# Mutational analysis of a minibinder against a C-type lectin domain

The surface covered by the binder comprised one face of a helix, adjoining strand residues and two loop segments, with nonpolar side chains bordered by polar ones. It belonged to a C-type lectin domain-containing protein from Percomorphaceae, and the binder was a helical miniprotein of 70 residues.

Target sequence: MKSLTFLISALLVLGSADGENDSFVIVKVISDSASGLSCHHGWTPYGSRCFLYVPARLTWTSAEKFCLSMKANLASVHSYSEHLAIQRMIANVAHANFPAWLGGSDCQREGTWLWSDGTSFNYRYDGVFNNVGGNQHCLHMNFGSANIWNDLQCSHTLPFVCAKKRRTYG

Starting binder: QDEEDMIEFYEEIMDPTLDLFEDLLDADDEGIEKIIEFFEAFLAKESPEMRKKMIKKFKKRIKERKAARQ

Folding the sequences together gives this model.
């Protein structure tokens, strides 16, 4: 069991070892195979989920409908590491930190944030949740120069992030 | 290989796009252009040749979808 899939610096060191030797290859494909889970092309794996950045602009509700049609939801975020992974995906695809809808909303009761995928709202990245105008009930990321979270009118149109569970390939 | 995989991805987006904009399928040319514009956003990084190819496929899919509604 020779899993160095996250240690890129080990790639060239192991190429000549004959004794027990398999070349240790650190590529994305091997890492996905080792987990027994994978994502379709166009989706970015992280943890137990697949993420898709959609560069087209939709209202929050239309963005959720599009994600649902892809058997996904607008992305929930449950850790700092997951937030950074999504942010890195956007930067890689768009070459900028464009604002993007996430699956959070407090439309039912101001101040009570829920994820559209039904998971617990147990993590909150740095952000401003001041509900200016009393109608900012939808969550997006990459707000301002600090790329923080922000509440915004759900009728605004933004790019967005879908997420779904990774599939086991059999 | 990578080109085939990306073509498959773009083809997988076509019907979700048309489902989202179902009300615009019978619209005038402006409505159809909005549908195409949404799909084109996915193609921003692709070569002109790939963009032309995928837009042609999408226009064909729009035509098929409109015909199937009758």
């Amino acid at each position: 069991m020779k899993s160095l899939t996250f240690l890129i610096s080990a790639l060239l060191v192991l190429g000549s070892a004959d004794g027990e030797n398999d070349s240790f290859v650190i590529v994305k494909v091997i890492s996905d195979s080792a987990s027994g889970l994978s994502c379709h092309h166009g989706w970015t794996p992280y943890g137990s989920r697949c993420f898709l950045y959609v560069p087209a602009r939709l209202t929050w509700t239309s963005a959720e409908k599009f994600c649902l049609s892809m058997k996904a939801n607008l992305a929930s975020v449950h850790s700092y590491s997951e937030h950074l992974a999504i942010q890195r995906m956007i930067a890689n695809v768009a070459h900028a930190n464009f604002p993007a809808w996430l699956g959070g909303s407090d439309c039912q009761r101001e101040g009570t944030w829920l994820w559209s995928d039904g998971t617990s709202f147990n993590y909150r990245y740095d952000g401003v949740f001041n509900n200016v105008g009393g109608n900012q009930h939808c969550l997006h990321m990459n707000f301002g120069s600090a790329n923080i979270w922000n509440d915004l009118q759900c009728s605004h149109t933004l790019p967005f992030v879908c997420a779904k569970k990774r599939r086991t390939y059999g | 290989q990578d080109e085939e995989d990306m073509i498959e991805f773009y083809e997988e987006i076509m019907d979700p796009t048309l489902d989202l904009f179902e009300d615009l399928l019978d619209a005038d040319d402006e409505g159809i252009e909005k549908i195409i514009e949404f799909f084109e956003a996915f193609l921003a990084k692709e070569s002109p040749e790939m963009r032309k190819k995928m837009i042609k496929k999408f226009k064909k899919r729009i035509k098929e979808r409109k015909a199937a509604r009758q």

Every structure and binding outcome described here was computed, and none was measured. Each mutant was made from and compared with the reference, the best design up to that point.

## Phe42→Val

In the binder's second helix, Phe42 lay against target Val54, Pro55 and Phe66. With valine in its place, predicted affinity was far lower. Val42 only grazed target Val54, Pro55 and Ala56, and binder Ala41 lost target Pro55. Valine was probably too short to fill the space left by the ring.

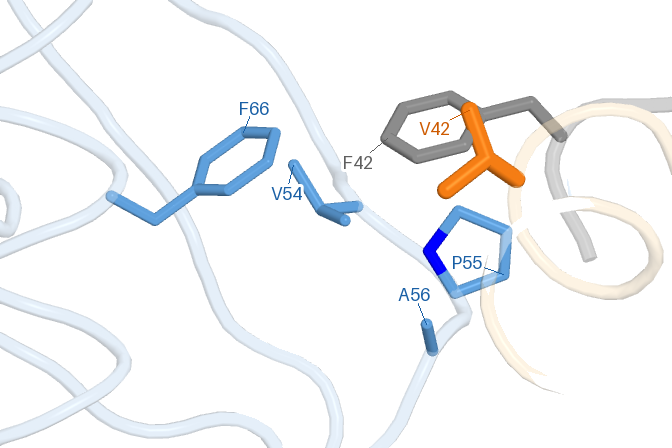
Phe42→Val, with the old side chain gray, the new one orange, and target Val54, Pro55, Ala56 and Phe66 blue. Each close-up shows one of several predicted models, with close polar atoms joined by dashes; a bond that most other predictions lack is treated as absent in the text.

## Ile13→Val/Leu20→Val

On the first helix, Ile13 touched target Met70, while Leu20 met target Leu58, Ser62 and Phe66. This mutant was more likely to bind, by the model, and became the reference. Val13 kept Met70, and Val20 exchanged Ser62 for target Lys65. Target Ser69 gained packing from binder Pro16 and a hydrogen bond from binder Asp19. Smaller side chains may have let the helix settle closer, although neither mutation was tested alone.

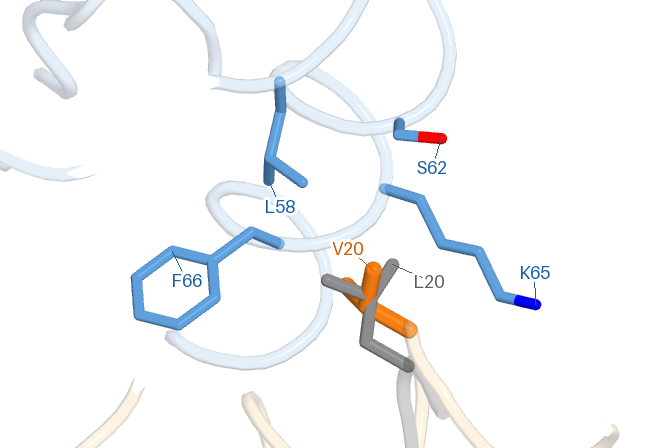
Leu20→Val beside target Leu58, Ser62, Lys65 and Phe66.

## Met6→Thr

Binder Met6 rested on His41 in a target loop. Threonine left predicted affinity about the same and was not kept. It hydrogen-bonded to His41, perhaps offsetting the lost packing, while binder Val13 shifted from target Met70 to Phe66.

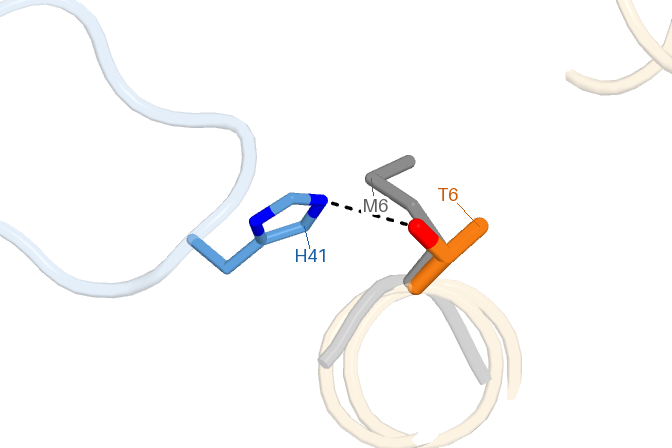
Met6→Thr beside target His41.

## Asp5→Glu/Lys45→Gln

Binder Asp5 also touched target His41. Lys45, in a binder loop, hydrogen-bonded to target His95 and the backbone of Asn92 and Val93. The pair was expected neither to help nor to hurt, and the reference stood. Glu5 added a hydrogen bond to His41, whereas Gln45 made no lasting contact. Either the lysine's bonds mattered little or the two effects cancelled.

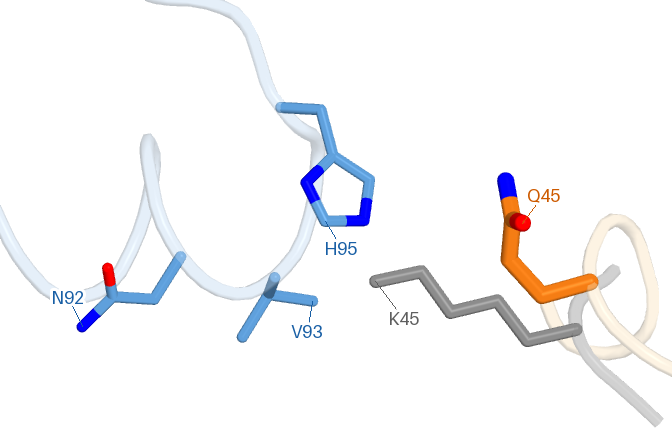
Lys45→Gln with target Asn92, Val93 and His95.

## Phe42→Tyr/Lys45→Tyr

In the reference, Phe42 contacted target Val54 and Phe66, and Lys45 reached target Asn92, Val93 and His95. Two tyrosines made the binder much less likely to bind, by the model. Tyr42 added target Pro55, and Tyr45 lay along target Val93, Ala94 and His95, bonding to the Ala94 backbone. However, binder Asp19 lost its hydrogen bond to target Ser69. The new contacts may have come at the expense of the first helix's fit.

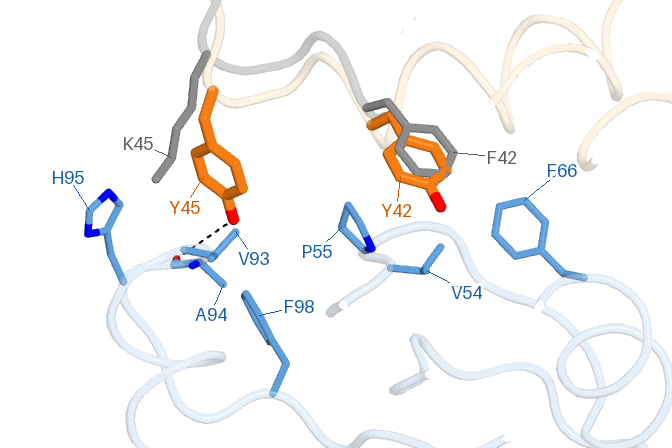
Phe42→Tyr/Lys45→Tyr among target Val54, Pro55, Phe66, Val93, Ala94 and His95.

## Asp5→Glu

Binder Asp5, which leaned on target His41, was next lengthened alone. Predicted affinity was essentially unchanged, and aspartate stayed. The hydrogen bond to His41 reappeared, but such a bond may gain little when it replaces bonds to water.

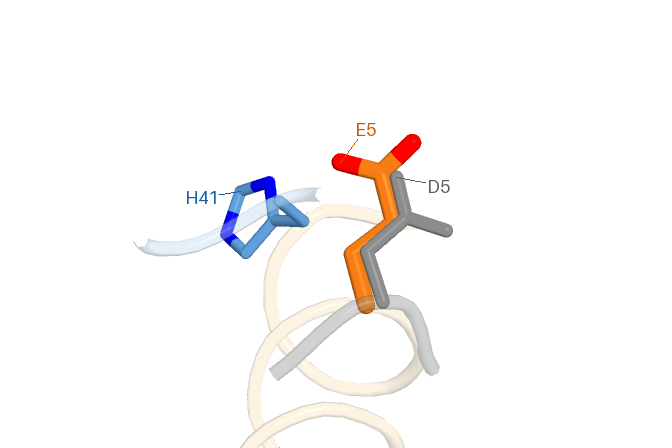
Asp5→Glu beside target His41.

## Met6→Arg/Phe9→Tyr

Binder Met6 and Phe9 shared target His41, and Phe9 also covered target Gly42 and Leu52. Together these mutations were expected to hurt. Arg6 scarcely reached His41, and Tyr9 retained only Leu52. A loosened hold on the target loop was a plausible cause, though it could not be assigned to either mutation.

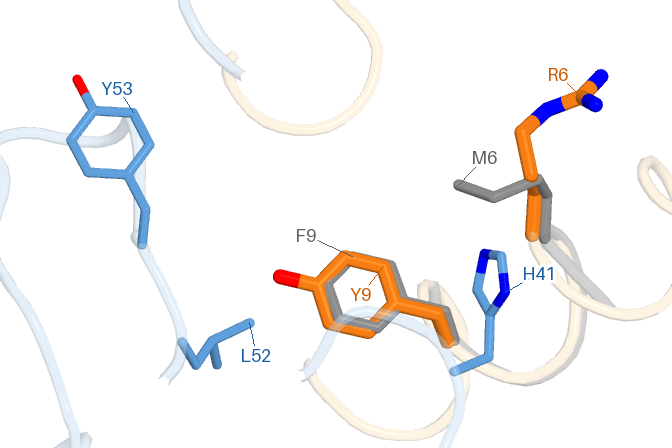
Met6→Arg/Phe9→Tyr near target His41, Leu52 and Tyr53, with the old binder superimposed on the new pose.

## Phe9→His/Phe42→Tyr

Binder Phe9 spanned target His41, Gly42 and Leu52, while Phe42 bridged target Val54 and Phe66. By the model, the mutant was about as likely to bind as the reference, which was retained. His9 preserved all three contacts and hydrogen-bonded to the His41 backbone; Tyr42 traded Phe66 for target Pro55. Tolerance of Tyr42 here suggested that the double tyrosine mutant had suffered from Tyr45 or from the combination, unless His9 masked a cost.

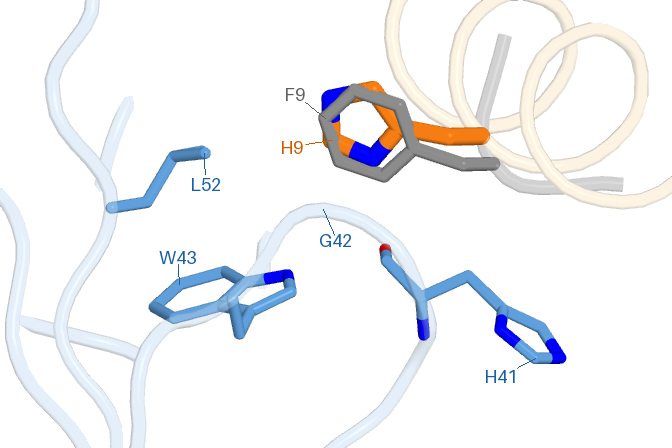
Phe9→His with target His41, Gly42, Trp43 and Leu52.

## Asp5→Glu/Asp19→Asn

Binder Asp5 adjoined target His41, and Asp19 hydrogen-bonded to target Ser69 and, through its own backbone, to target Lys65. Predicted affinity held level, so neither mutation was carried forward. Glu5 again bonded to His41, and Asn19 kept both of the aspartate's bonds, which apparently did not require a negative charge.

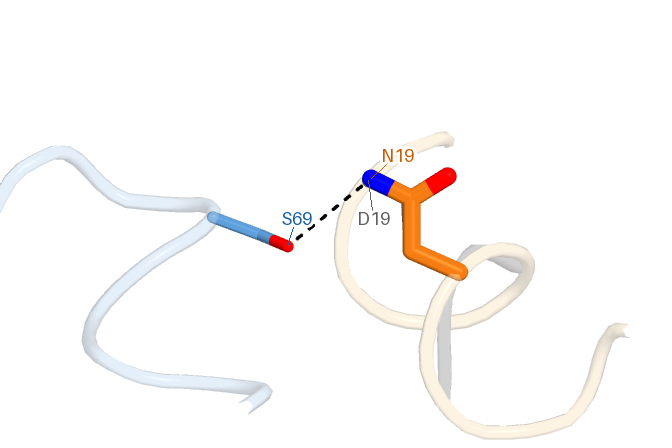
Asp19→Asn beside target Ser69.

## Pro16→Ala

Within the binder's first helix, Pro16 faced target Phe66, Ser69 and Met70. Predicted affinity was higher with alanine, and this mutant became the reference. Ala16 retained Phe66 and Met70, binder Glu12 gained Met70, and binder Asp5 left target His41. Unlike proline, alanine can donate a backbone hydrogen bond, so it may have made the helix more regular while remaining small enough to fit.

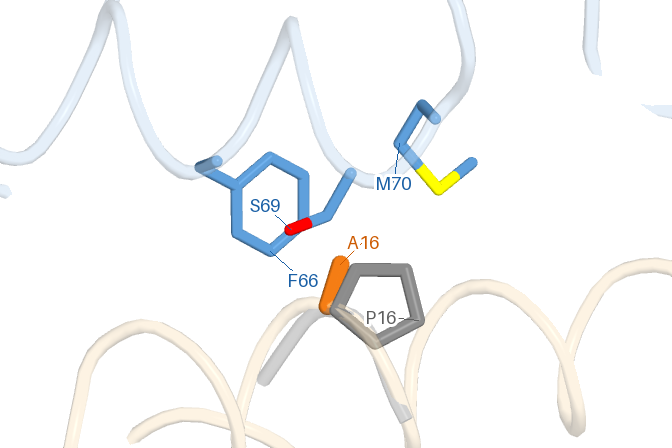
Pro16→Ala facing target Phe66, Ser69 and Met70.

## Ala16→Phe

Binder Ala16, seated against target Phe66 and Met70, was exchanged for phenylalanine. The change was expected to hurt severely. The binder could no longer be placed with confidence, possibly because there was no room for a ring between the two helices.

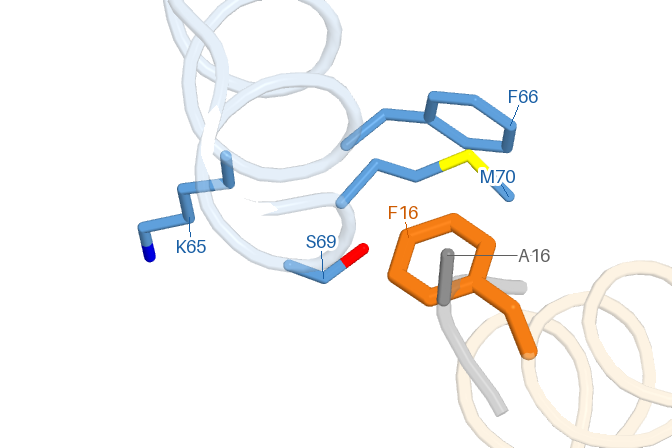
Ala16→Phe with target Lys65, Phe66, Ser69 and Met70.

## Ala41→Lys/Lys45→Gln

Binder Ala41 touched target Ala56, whereas Lys45 had no persistent partner in the current reference. The mutations made no appreciable difference to predicted affinity and were set aside. Lys41 still met Ala56, presumably with its charge toward solvent, and Gln45 remained unengaged.

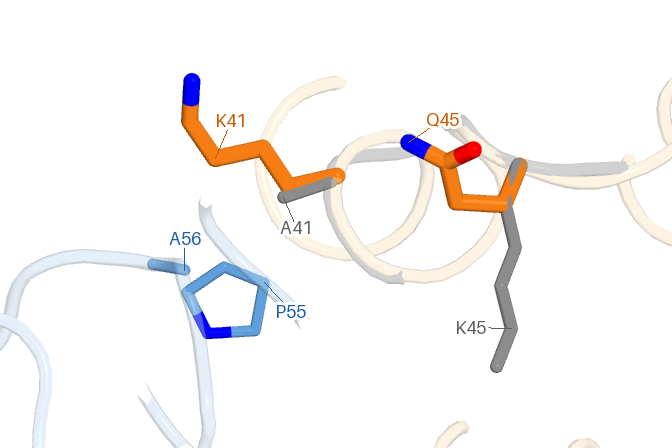
Ala41→Lys/Lys45→Gln with target Pro55 and Ala56.

## Ala44→Val

At the end of the binder's second helix, Ala44 made no stable contact with the target. Valine was neither more nor less likely to bind, by the model, and was not adopted. It too stayed clear of the target, which probably explained the result, although binder Asp5 regained target His41.

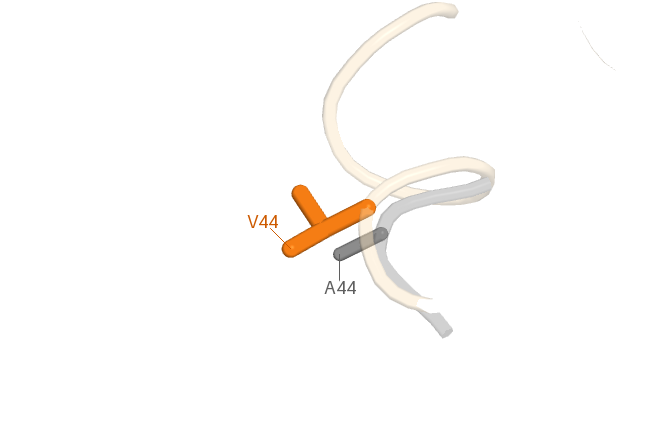
Ala44→Val, with no target residue near enough to be drawn.

## Val20→Trp

Binder Val20 sat among target Leu58, Lys65 and Phe66. Predicted affinity fell sharply with tryptophan, and no reliable binding arrangement emerged. The bulky indole probably overfilled a site that had accommodated both leucine and valine.

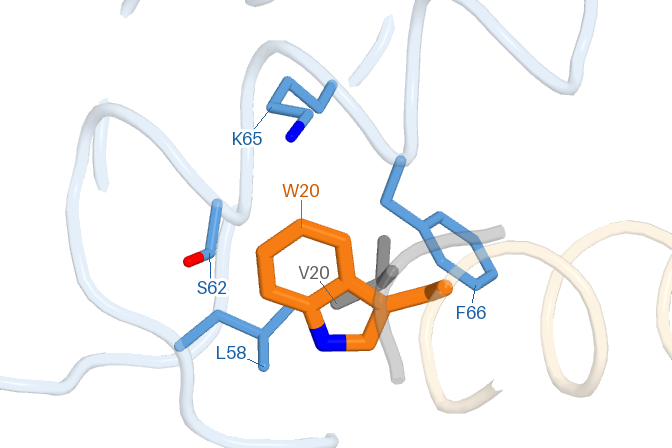
Val20→Trp with target Leu58, Ser62, Lys65 and Phe66.

## Lys45→Gln/Glu49→Lys

Neither Lys45 nor Glu49, in the binder's third helix, consistently touched the target. Mutating both had little effect on predicted affinity, and the reference remained. Gln45 merely brushed target Val93 and His95, and Lys49 found no partner, consistent with both lying outside the main interface.

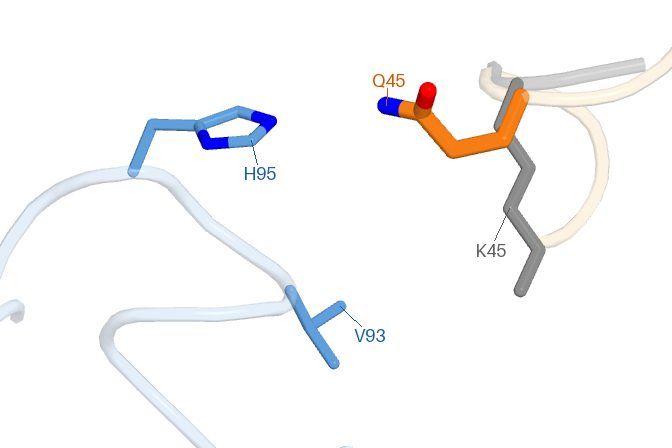
Lys45→Gln near target Val93 and His95.

## Met6→Gln/Ala16→Val

Binder Met6 contacted target His41, and Ala16 contacted target Phe66 and Met70. The model rated this mutant far less likely to bind. Gln6 kept His41, Val16 added target Ser69, and binder Asp5 and Ala41 regained target His41 and Pro55, respectively. Binder Asp19, however, lost its packing on Ser69 and its hydrogen bonds to target Lys65 and Ser69. The branched valine may have wedged the helices apart, though a contribution from Gln6 could not be excluded.

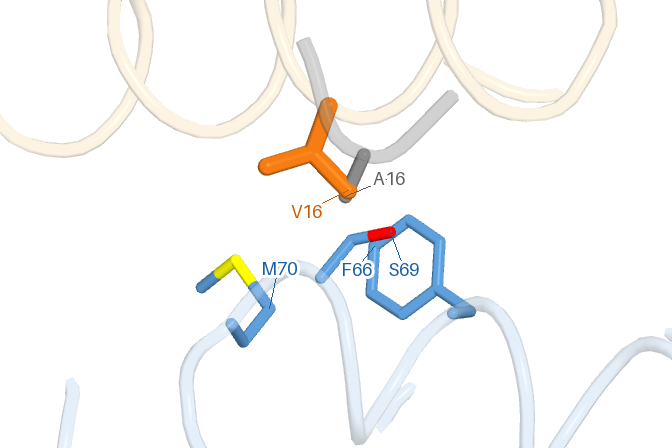
Ala16→Val facing target Phe66, Ser69 and Met70.

## The resulting design and the target's preferences

The best design carried Ile13→Val/Pro16→Ala/Leu20→Val. Its predicted affinity was far higher than that of the starting binder, and its interface was modelled with confidence.

Final binder: QDEEDMIEFYEEVMDATLDVFEDLLDADDEGIEKIIEFFEAFLAKESPEMRKKMIKKFKKRIKERKAARQ

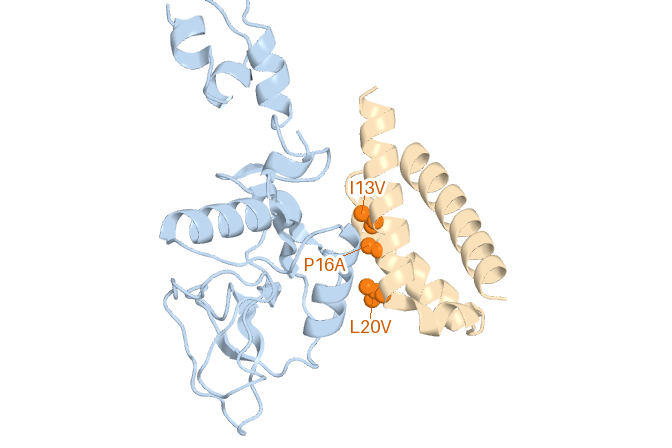
The final complex, with the target pale blue, the binder pale orange and side chains that differ from the start as orange spheres.

The predictions favored compact nonpolar side chains where the binder's first helix crossed target Leu58, Phe66 and Met70: alanine at position 16 and valines, introduced together, at 13 and 20. Binder rings flanked them, with Phe9 against target His41, Gly42, Trp43, Leu52 and Met70, Phe42 against target Val54 and Phe66, and the unvaried Phe21 and Phe38 against target Leu58. At binder position 19, either aspartate or asparagine supplied a hydrogen bond to target Ser69.

The predictions disfavored large aromatics at binder positions 16 and 20 and shortening Phe42 to valine. They also disfavored Arg6 paired with Tyr9, and both double mutants that broke the bond to target Ser69. Extra hydrogen bonds to target His41 and changes of charge at the periphery brought no predicted gain.